# Substitutions in a minibinder against a bacterial ABM domain-containing protein

The target, an ABM domain-containing protein: MTVFTKTPDQTFFDKHPYAQTPEPPYYAVIFSNQNSGLDPDDYGVTATAMEELAATQDGYLGIESTRNSEGYAITVSYWRDLDAIKNWKQNVDHTVARNKGRDTWYQSYYLRVAKVEKAYCFEQD

The starting minibinder, 66 residues long: NMFRLVKREGNMELWMRRDDDGNWIVLVIITRDGKPLTHEFVFPEKKVPDEREARIAAKFVFDALQ

The site is mostly helical. The binder's helix 1 lies against target residues from D42 to L53 and also reaches target T95, R98 and W105, while its strand 4 meets target A49, E52, L53 and T56. Every structure and outcome here is a computed prediction, untested by experiment.

Each round alters the incumbent, the best design so far. Target residues are labelled as such, and all others are the binder's.

## Round 1: K47->T and F60->L

Loop residue K47 touches target T48, and F60 in helix 1 sits among target T46, A49, M50, T95 and W105. Are K47->T and F60->L predicted to leave the target more firmly bound?

Prediction: No, less firmly, so the starting design stays. No reliable pose emerges. Leucine may underfill the space the ring occupies, though K47->T could also contribute.

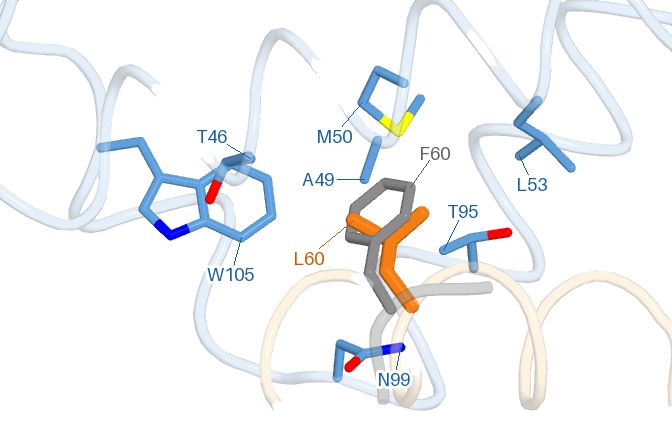
F60->L beside target T46, A49, M50, T95 and W105, with the old side chain gray, the new one orange and target residues blue. Here and below, any dashes link polar atoms that lie close in one sampled model; the description keeps to bonds found in a majority of the models.

## Round 2: F43->R and A57->Y

F43 on strand 4 rests against target A49 and E52, while A57 in helix 1 grazes target V45 and A49. Do F43->R and A57->Y reduce the modelled hold?

Prediction: Yes, the hold is reduced, and the binder cannot be placed with confidence. Arginine may cover the target's nonpolar A49 poorly, and tyrosine may crowd the facing helix.

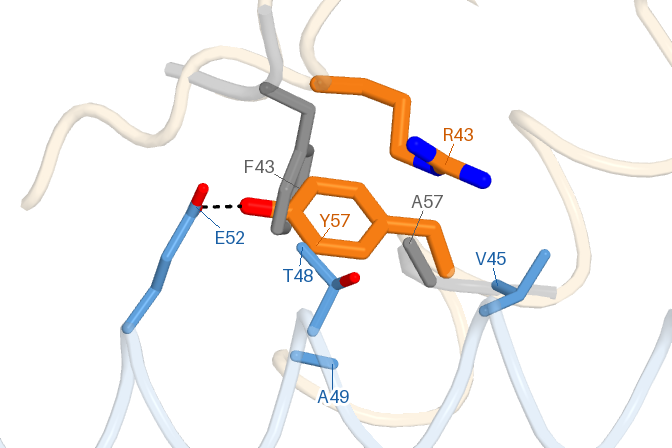
A57->Y and F43->R near target V45, T48, A49 and E52.

## Round 3: A57->F and D63->E

In helix 1, A57 lightly touches target V45 and A49, and D63 lies against target R98. Are A57->F and D63->E an expected gain or loss for binding?

Prediction: Seemingly a loss, with no dependable pose. Glutamate preserves the charge, so the bulky ring at 57 is the likelier cause.

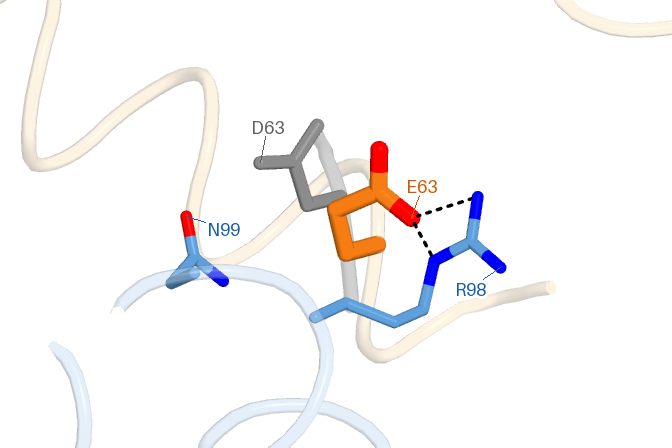
D63->E beside target R98 and N99.

## Round 4: F3->L and K35->E

Neither F3, in a loop, nor K35, on strand 4, keeps contact with the target. Do F3->L and K35->E make the computed binding firmer?

Prediction: No, it is about as firm, and the incumbent stays. Neither new residue engages the target, which probably explains the tie. D63 loses contact with target R98 at no evident cost.

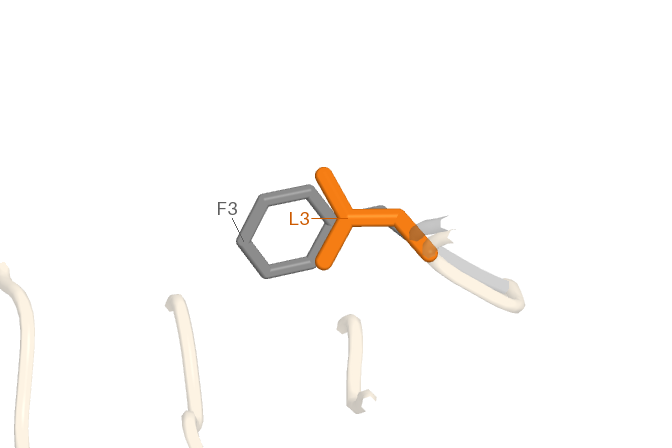
F3->L, with no target residue near enough to draw.

## Round 5: F43->Q, K47->R and F60->I

F43 covers target A49 and E52, K47 meets target T48, and F60 nestles by target M50 and W105, among others. Do F43->Q, K47->R and F60->I loosen the predicted grip?

Prediction: Yes, it loosens, and the binder's placement becomes uncertain. Removing both aromatic rings plausibly sacrifices hydrophobic packing, although the substitutions cannot be judged separately.

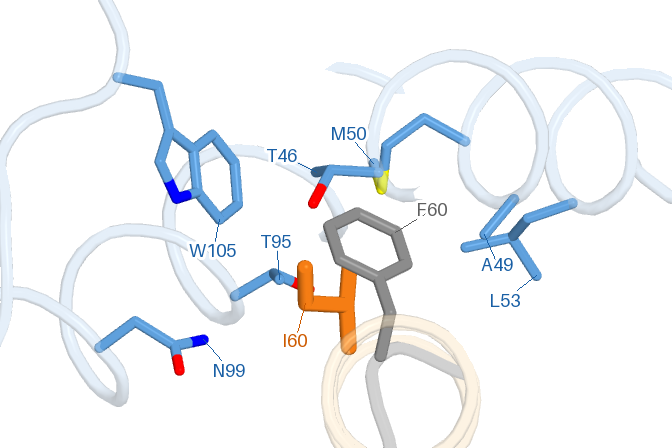
F60->I among target T46, A49, M50, T95 and W105.

## Round 6: F43->K and K47->Q

F43 contacts target A49 and E52, next to where K47 meets target T48. Should we expect a gain or a loss from F43->K and K47->Q?

Prediction: Apparently a loss, without a trustworthy pose, even though F60 is intact. Lysine could in principle pair with target E52, but charge seems a poor replacement for the ring. K47->Q may share responsibility.

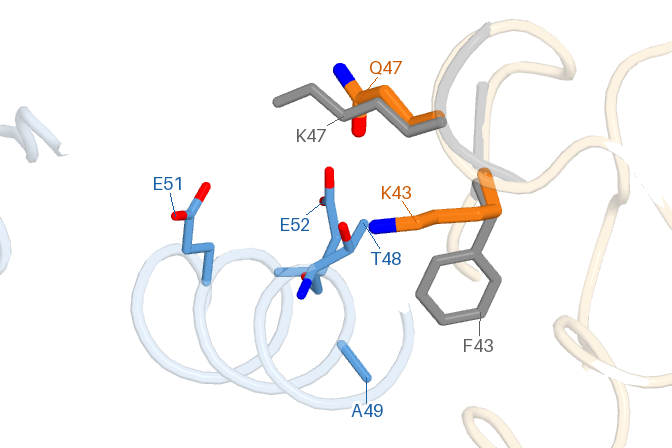
F43->K and K47->Q, laid onto the earlier design's pose, near target T48, A49, E51 and E52.

## Round 7: L37->H and E53->H

L37 on strand 4 has no lasting target contact, and E53 in helix 1 leans on target V45. Do L37->H and E53->H give a more firmly bound modelled complex?

Prediction: No, about equally firm, so neither is kept. H37 stays out of contact, H53 touches target D41 as well as V45, and D63 leaves target R98. Position 53 appears tolerant of change.

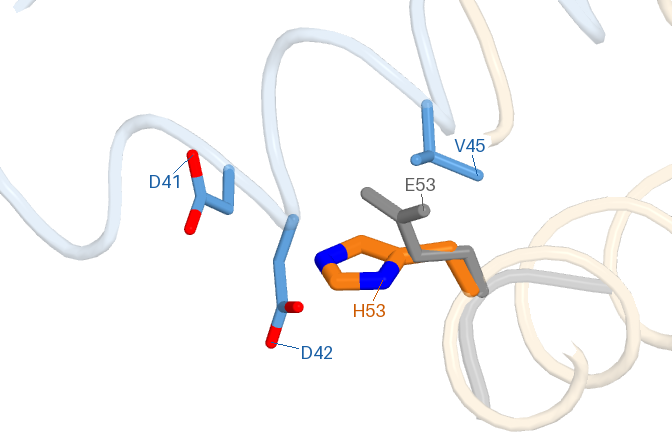
E53->H beside target D41, D42 and V45.

## Round 8: F41->H and A57->I

F41 on strand 4 presses against target L53 and T56, and A57 skims target V45 and A49. Do F41->H and A57->I reduce the computed hold?

Prediction: Yes, it is reduced, and no convincing pose results. Polar histidine may suit the target's L53 poorly, or branched isoleucine may wedge the helices apart.

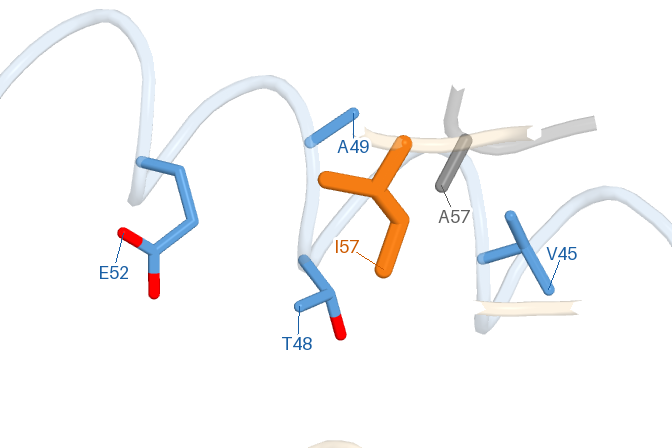
A57->I near target V45, T48, A49 and E52.

## Round 9: V42->R, F43->Y and E53->R

On strand 4, V42 brushes target E52 and F43 covers target A49 and E52. E53 meets target V45. Are V42->R, F43->Y and E53->R a predicted gain or loss?

Prediction: Seemingly neither, and the starting design remains the incumbent. Each new residue keeps the old contacts, and neither arginine forms a salt bridge. Tyrosine's tolerance, beside the losses involving arginine, glutamine and lysine, suggests that a ring suits position 43.

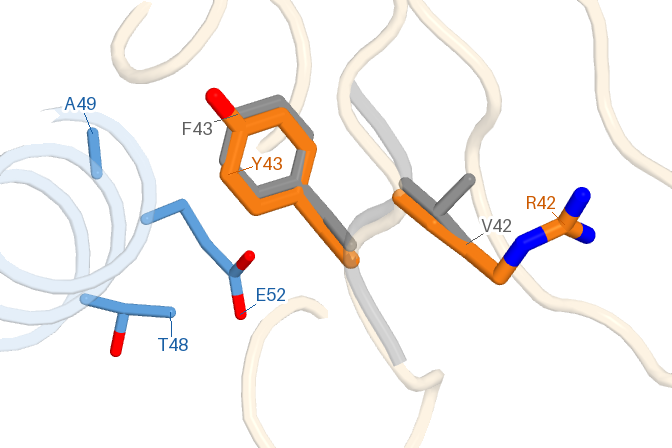
F43->Y and V42->R beside target T48, A49 and E52.

## Round 10: D50->N, E53->K and A64->M

Loop residue D50 makes no stable contact. In helix 1, E53 touches target V45, and A64 touches target L53 and T95. Are D50->N, E53->K and A64->M expected to secure the target more firmly?

Prediction: Yes, far more firmly, and this becomes the incumbent. M64 keeps alanine's contacts and reaches target W88, N91 and V92, apparently filling a pocket with its flexible, nonpolar chain. K53 adds a salt bridge to target D42 and a hydrogen bond to the backbone of target D41, while N50 stays clear.

Elsewhere, I56 gains target L38 and W105, K59 gains target W105, and F60 loses target T95. Pocket filling and charge pairing may both help, but neither is isolated.

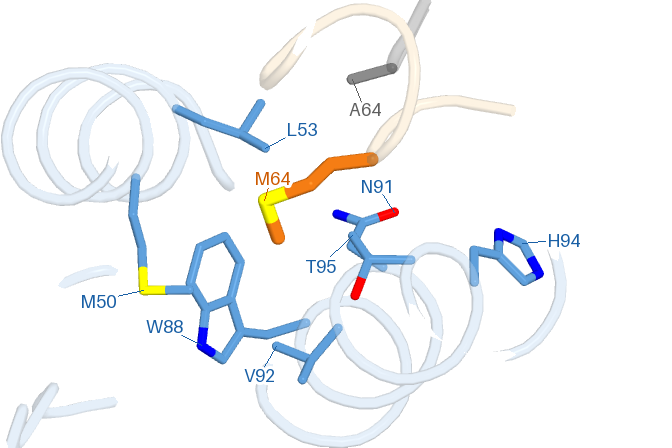
A64->M among target M50, L53, W88, N91, V92 and T95.

## Round 11: E40->R and K59->N

E40 on strand 4 lacks a steady target partner, and K59 in helix 1 lies on target W105. Do E40->R and K59->N weaken the predicted hold?

Prediction: No, it becomes firmer, and both are carried forward. R40 finds no target partner, and N59 still meets target W105. F60 regains target T95, and M64 adds a backbone hydrogen bond with target H94, so the benefit may come indirectly from how the helix sits.

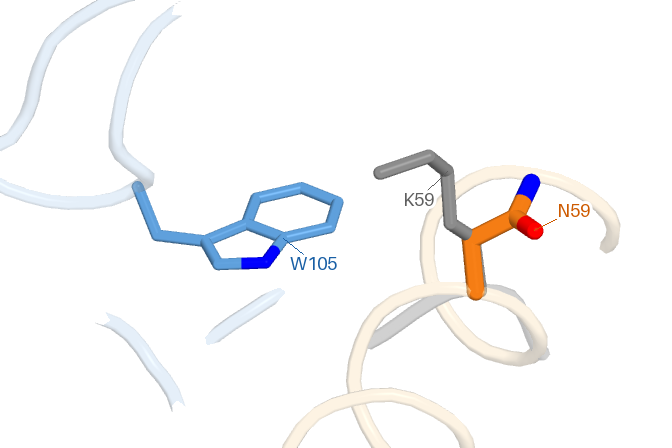
K59->N beside target W105.

## Round 12: I56->L and M64->A

I56 in helix 1 contacts target L38, D42, V45 and W105, while M64 occupies the pocket by target W88. Are I56->L and M64->A a gain or a loss for modelled binding?

Prediction: Seemingly a large loss, so the incumbent stands. A64 reaches only target L53 and T95, and L56 loses target L38 and W105. K53 loses its hydrogen bond and salt bridge, and N59 leaves target W105, though Q66 gains a hydrogen bond to target R98. The emptied pocket probably matters, but so may the altered branching at 56.

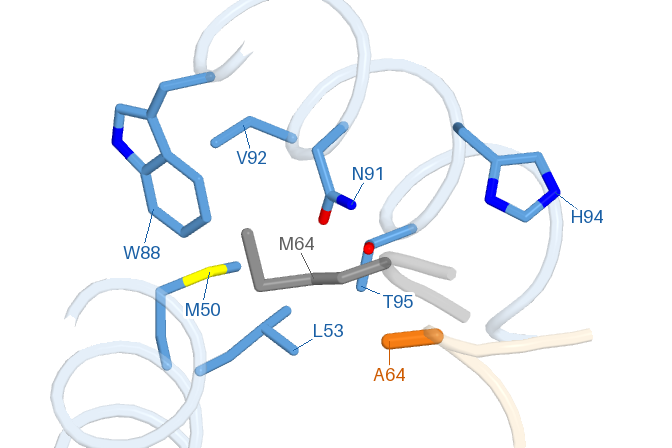
M64->A among target M50, L53, W88, N91, V92 and T95.

## Round 13: W24->F and D33->N

W24 on strand 3 and D33 in a loop have no persistent target contacts. Do W24->F and D33->N make the predicted binding firmer?

Prediction: No, it is much the same, and neither is adopted. The replacements also stay off the interface, which likely accounts for the result.

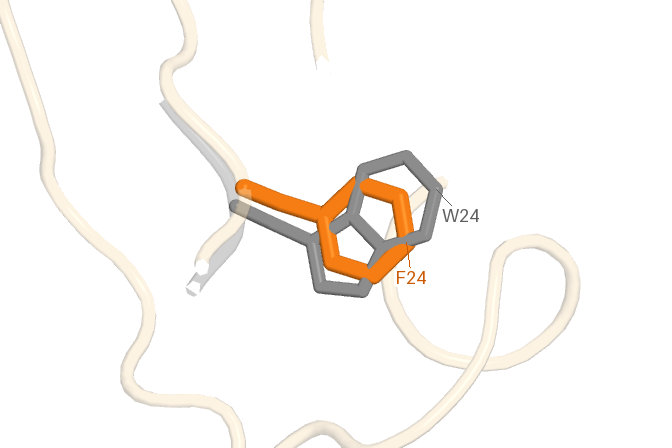
W24->F, with no target residue close enough to show.

## Round 14: F41->A and N59->G

F41 now rests on target E52 and L53, and N59 on target W105. Do F41->A and N59->G reduce the expected hold?

Prediction: Yes, greatly, and both are discarded. A41 only grazes target E52, and G59 scarcely reaches target W105. Lost packing is the likely cause, and glycine may also destabilize helix 1.

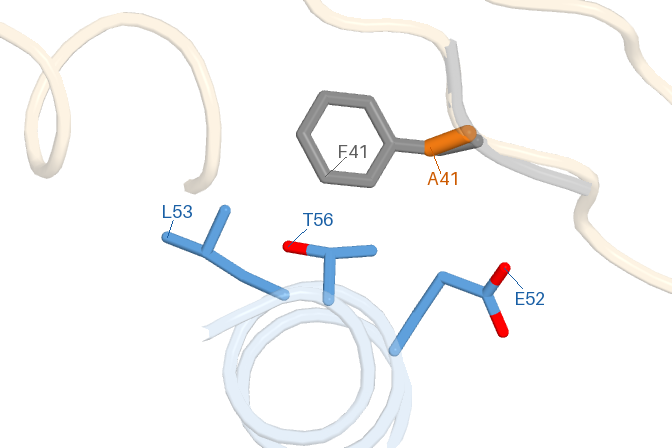
F41->A near target E52, L53 and T56.

## Round 15: M16->R and F41->L

M16 on strand 2 has no regular target contact, while F41 meets target E52 and L53. Are M16->R and F41->L a computed gain or loss?

Prediction: Seemingly a gain, giving a new incumbent. L41 retains contact with target L53, and R16 makes none. Given the losses involving histidine and alanine, position 41 may need nonpolar bulk without needing a ring. The contacts do not explain the gain itself.

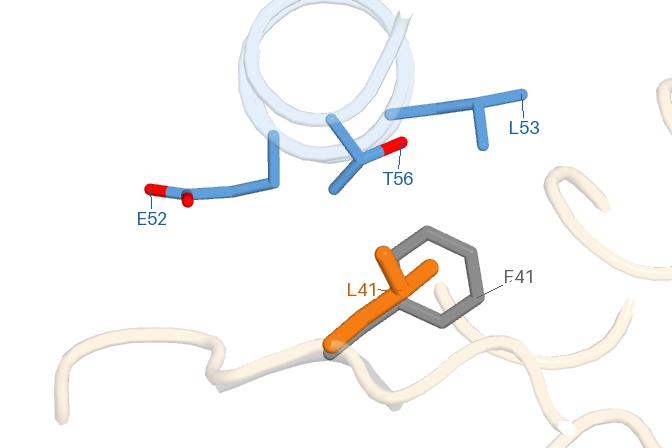
F41->L near target E52, L53 and T56.

## Round 16: P44->I and A57->V

Loop residue P44 just reaches target E52, and A57 brushes target V45 and A49. Are P44->I and A57->V predicted to leave the target more firmly bound?

Prediction: No, far less firmly, with no credible pose, so the incumbent stays. Even valine may be too large at 57, although losing proline could also reshape the loop.

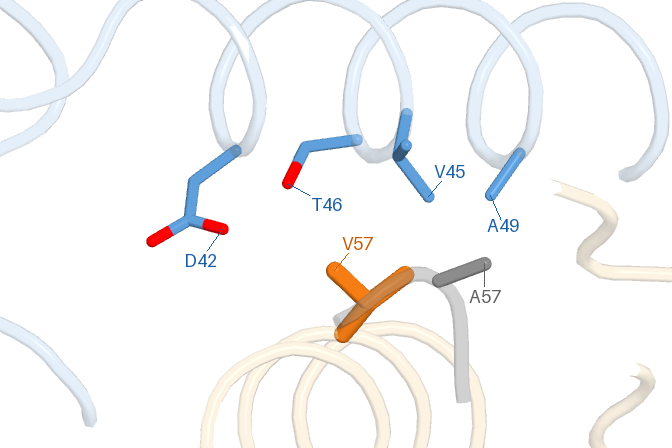
A57->V beside target D42, V45, T46 and A49.

## Round 17: N59->M and F60->N

N59 touches target W105, and F60 sits among target T46, A49, M50, T95, W105 and Y106. Do N59->M and F60->N weaken the modelled grip?

Prediction: Yes, severely, and neither is kept. The binder has no reliable placement. A small polar amide at 60 probably cannot replace a ring in this largely hydrophobic hollow, though N59->M may contribute.

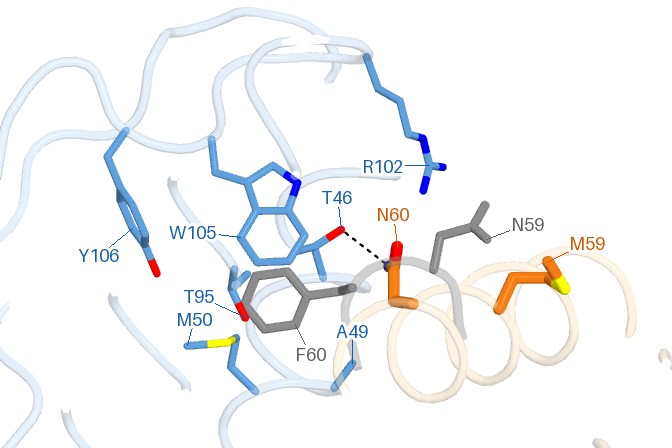
F60->N and N59->M near target A49, M50, T95, W105 and Y106.

## What the target wants from a binder

The best design comes from round 15 and is predicted to bind far better than the start. It carries M16->R, E40->R, F41->L, D50->N, E53->K, K59->N and A64->M.

Its sequence: NMFRLVKREGNMELWRRRDDDGNWIVLVIITRDGKPLTHRLVFPEKKVPNERKARIAANFVFDMLQ

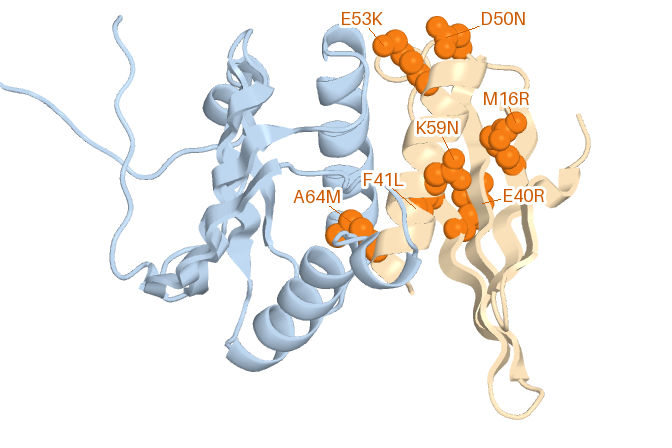
The final complex, with the target pale blue, the binder pale orange and side chains that differ from the start as orange spheres.

Because substitutions always come in groups, preferences at single positions are inferences. The predictions favor a hydrophobic face on helix 1: an aromatic F60 against target M50 and W105, a long M64 reaching target W88 and V92, and a branched I56 by target L38 and V45. On strand 4, they favor a ring at 43 over target A49 and a sizeable nonpolar residue, such as leucine, at 41 against target L53.

Around this core, they favor complementary polar groups. In the best design, R52 and K53 pair with target D42, K47 with target E51, D63 with target R102, and E9 with target K100, while N59 rests on target W105. Positive charge at 53 may not suffice alone, since the variant with arginine there only ties.

The predictions disfavor designs that enlarge A57, remove the ring at 43 or 60, put histidine at 41, or cut 41, 59 or 64 back to the smallest residues.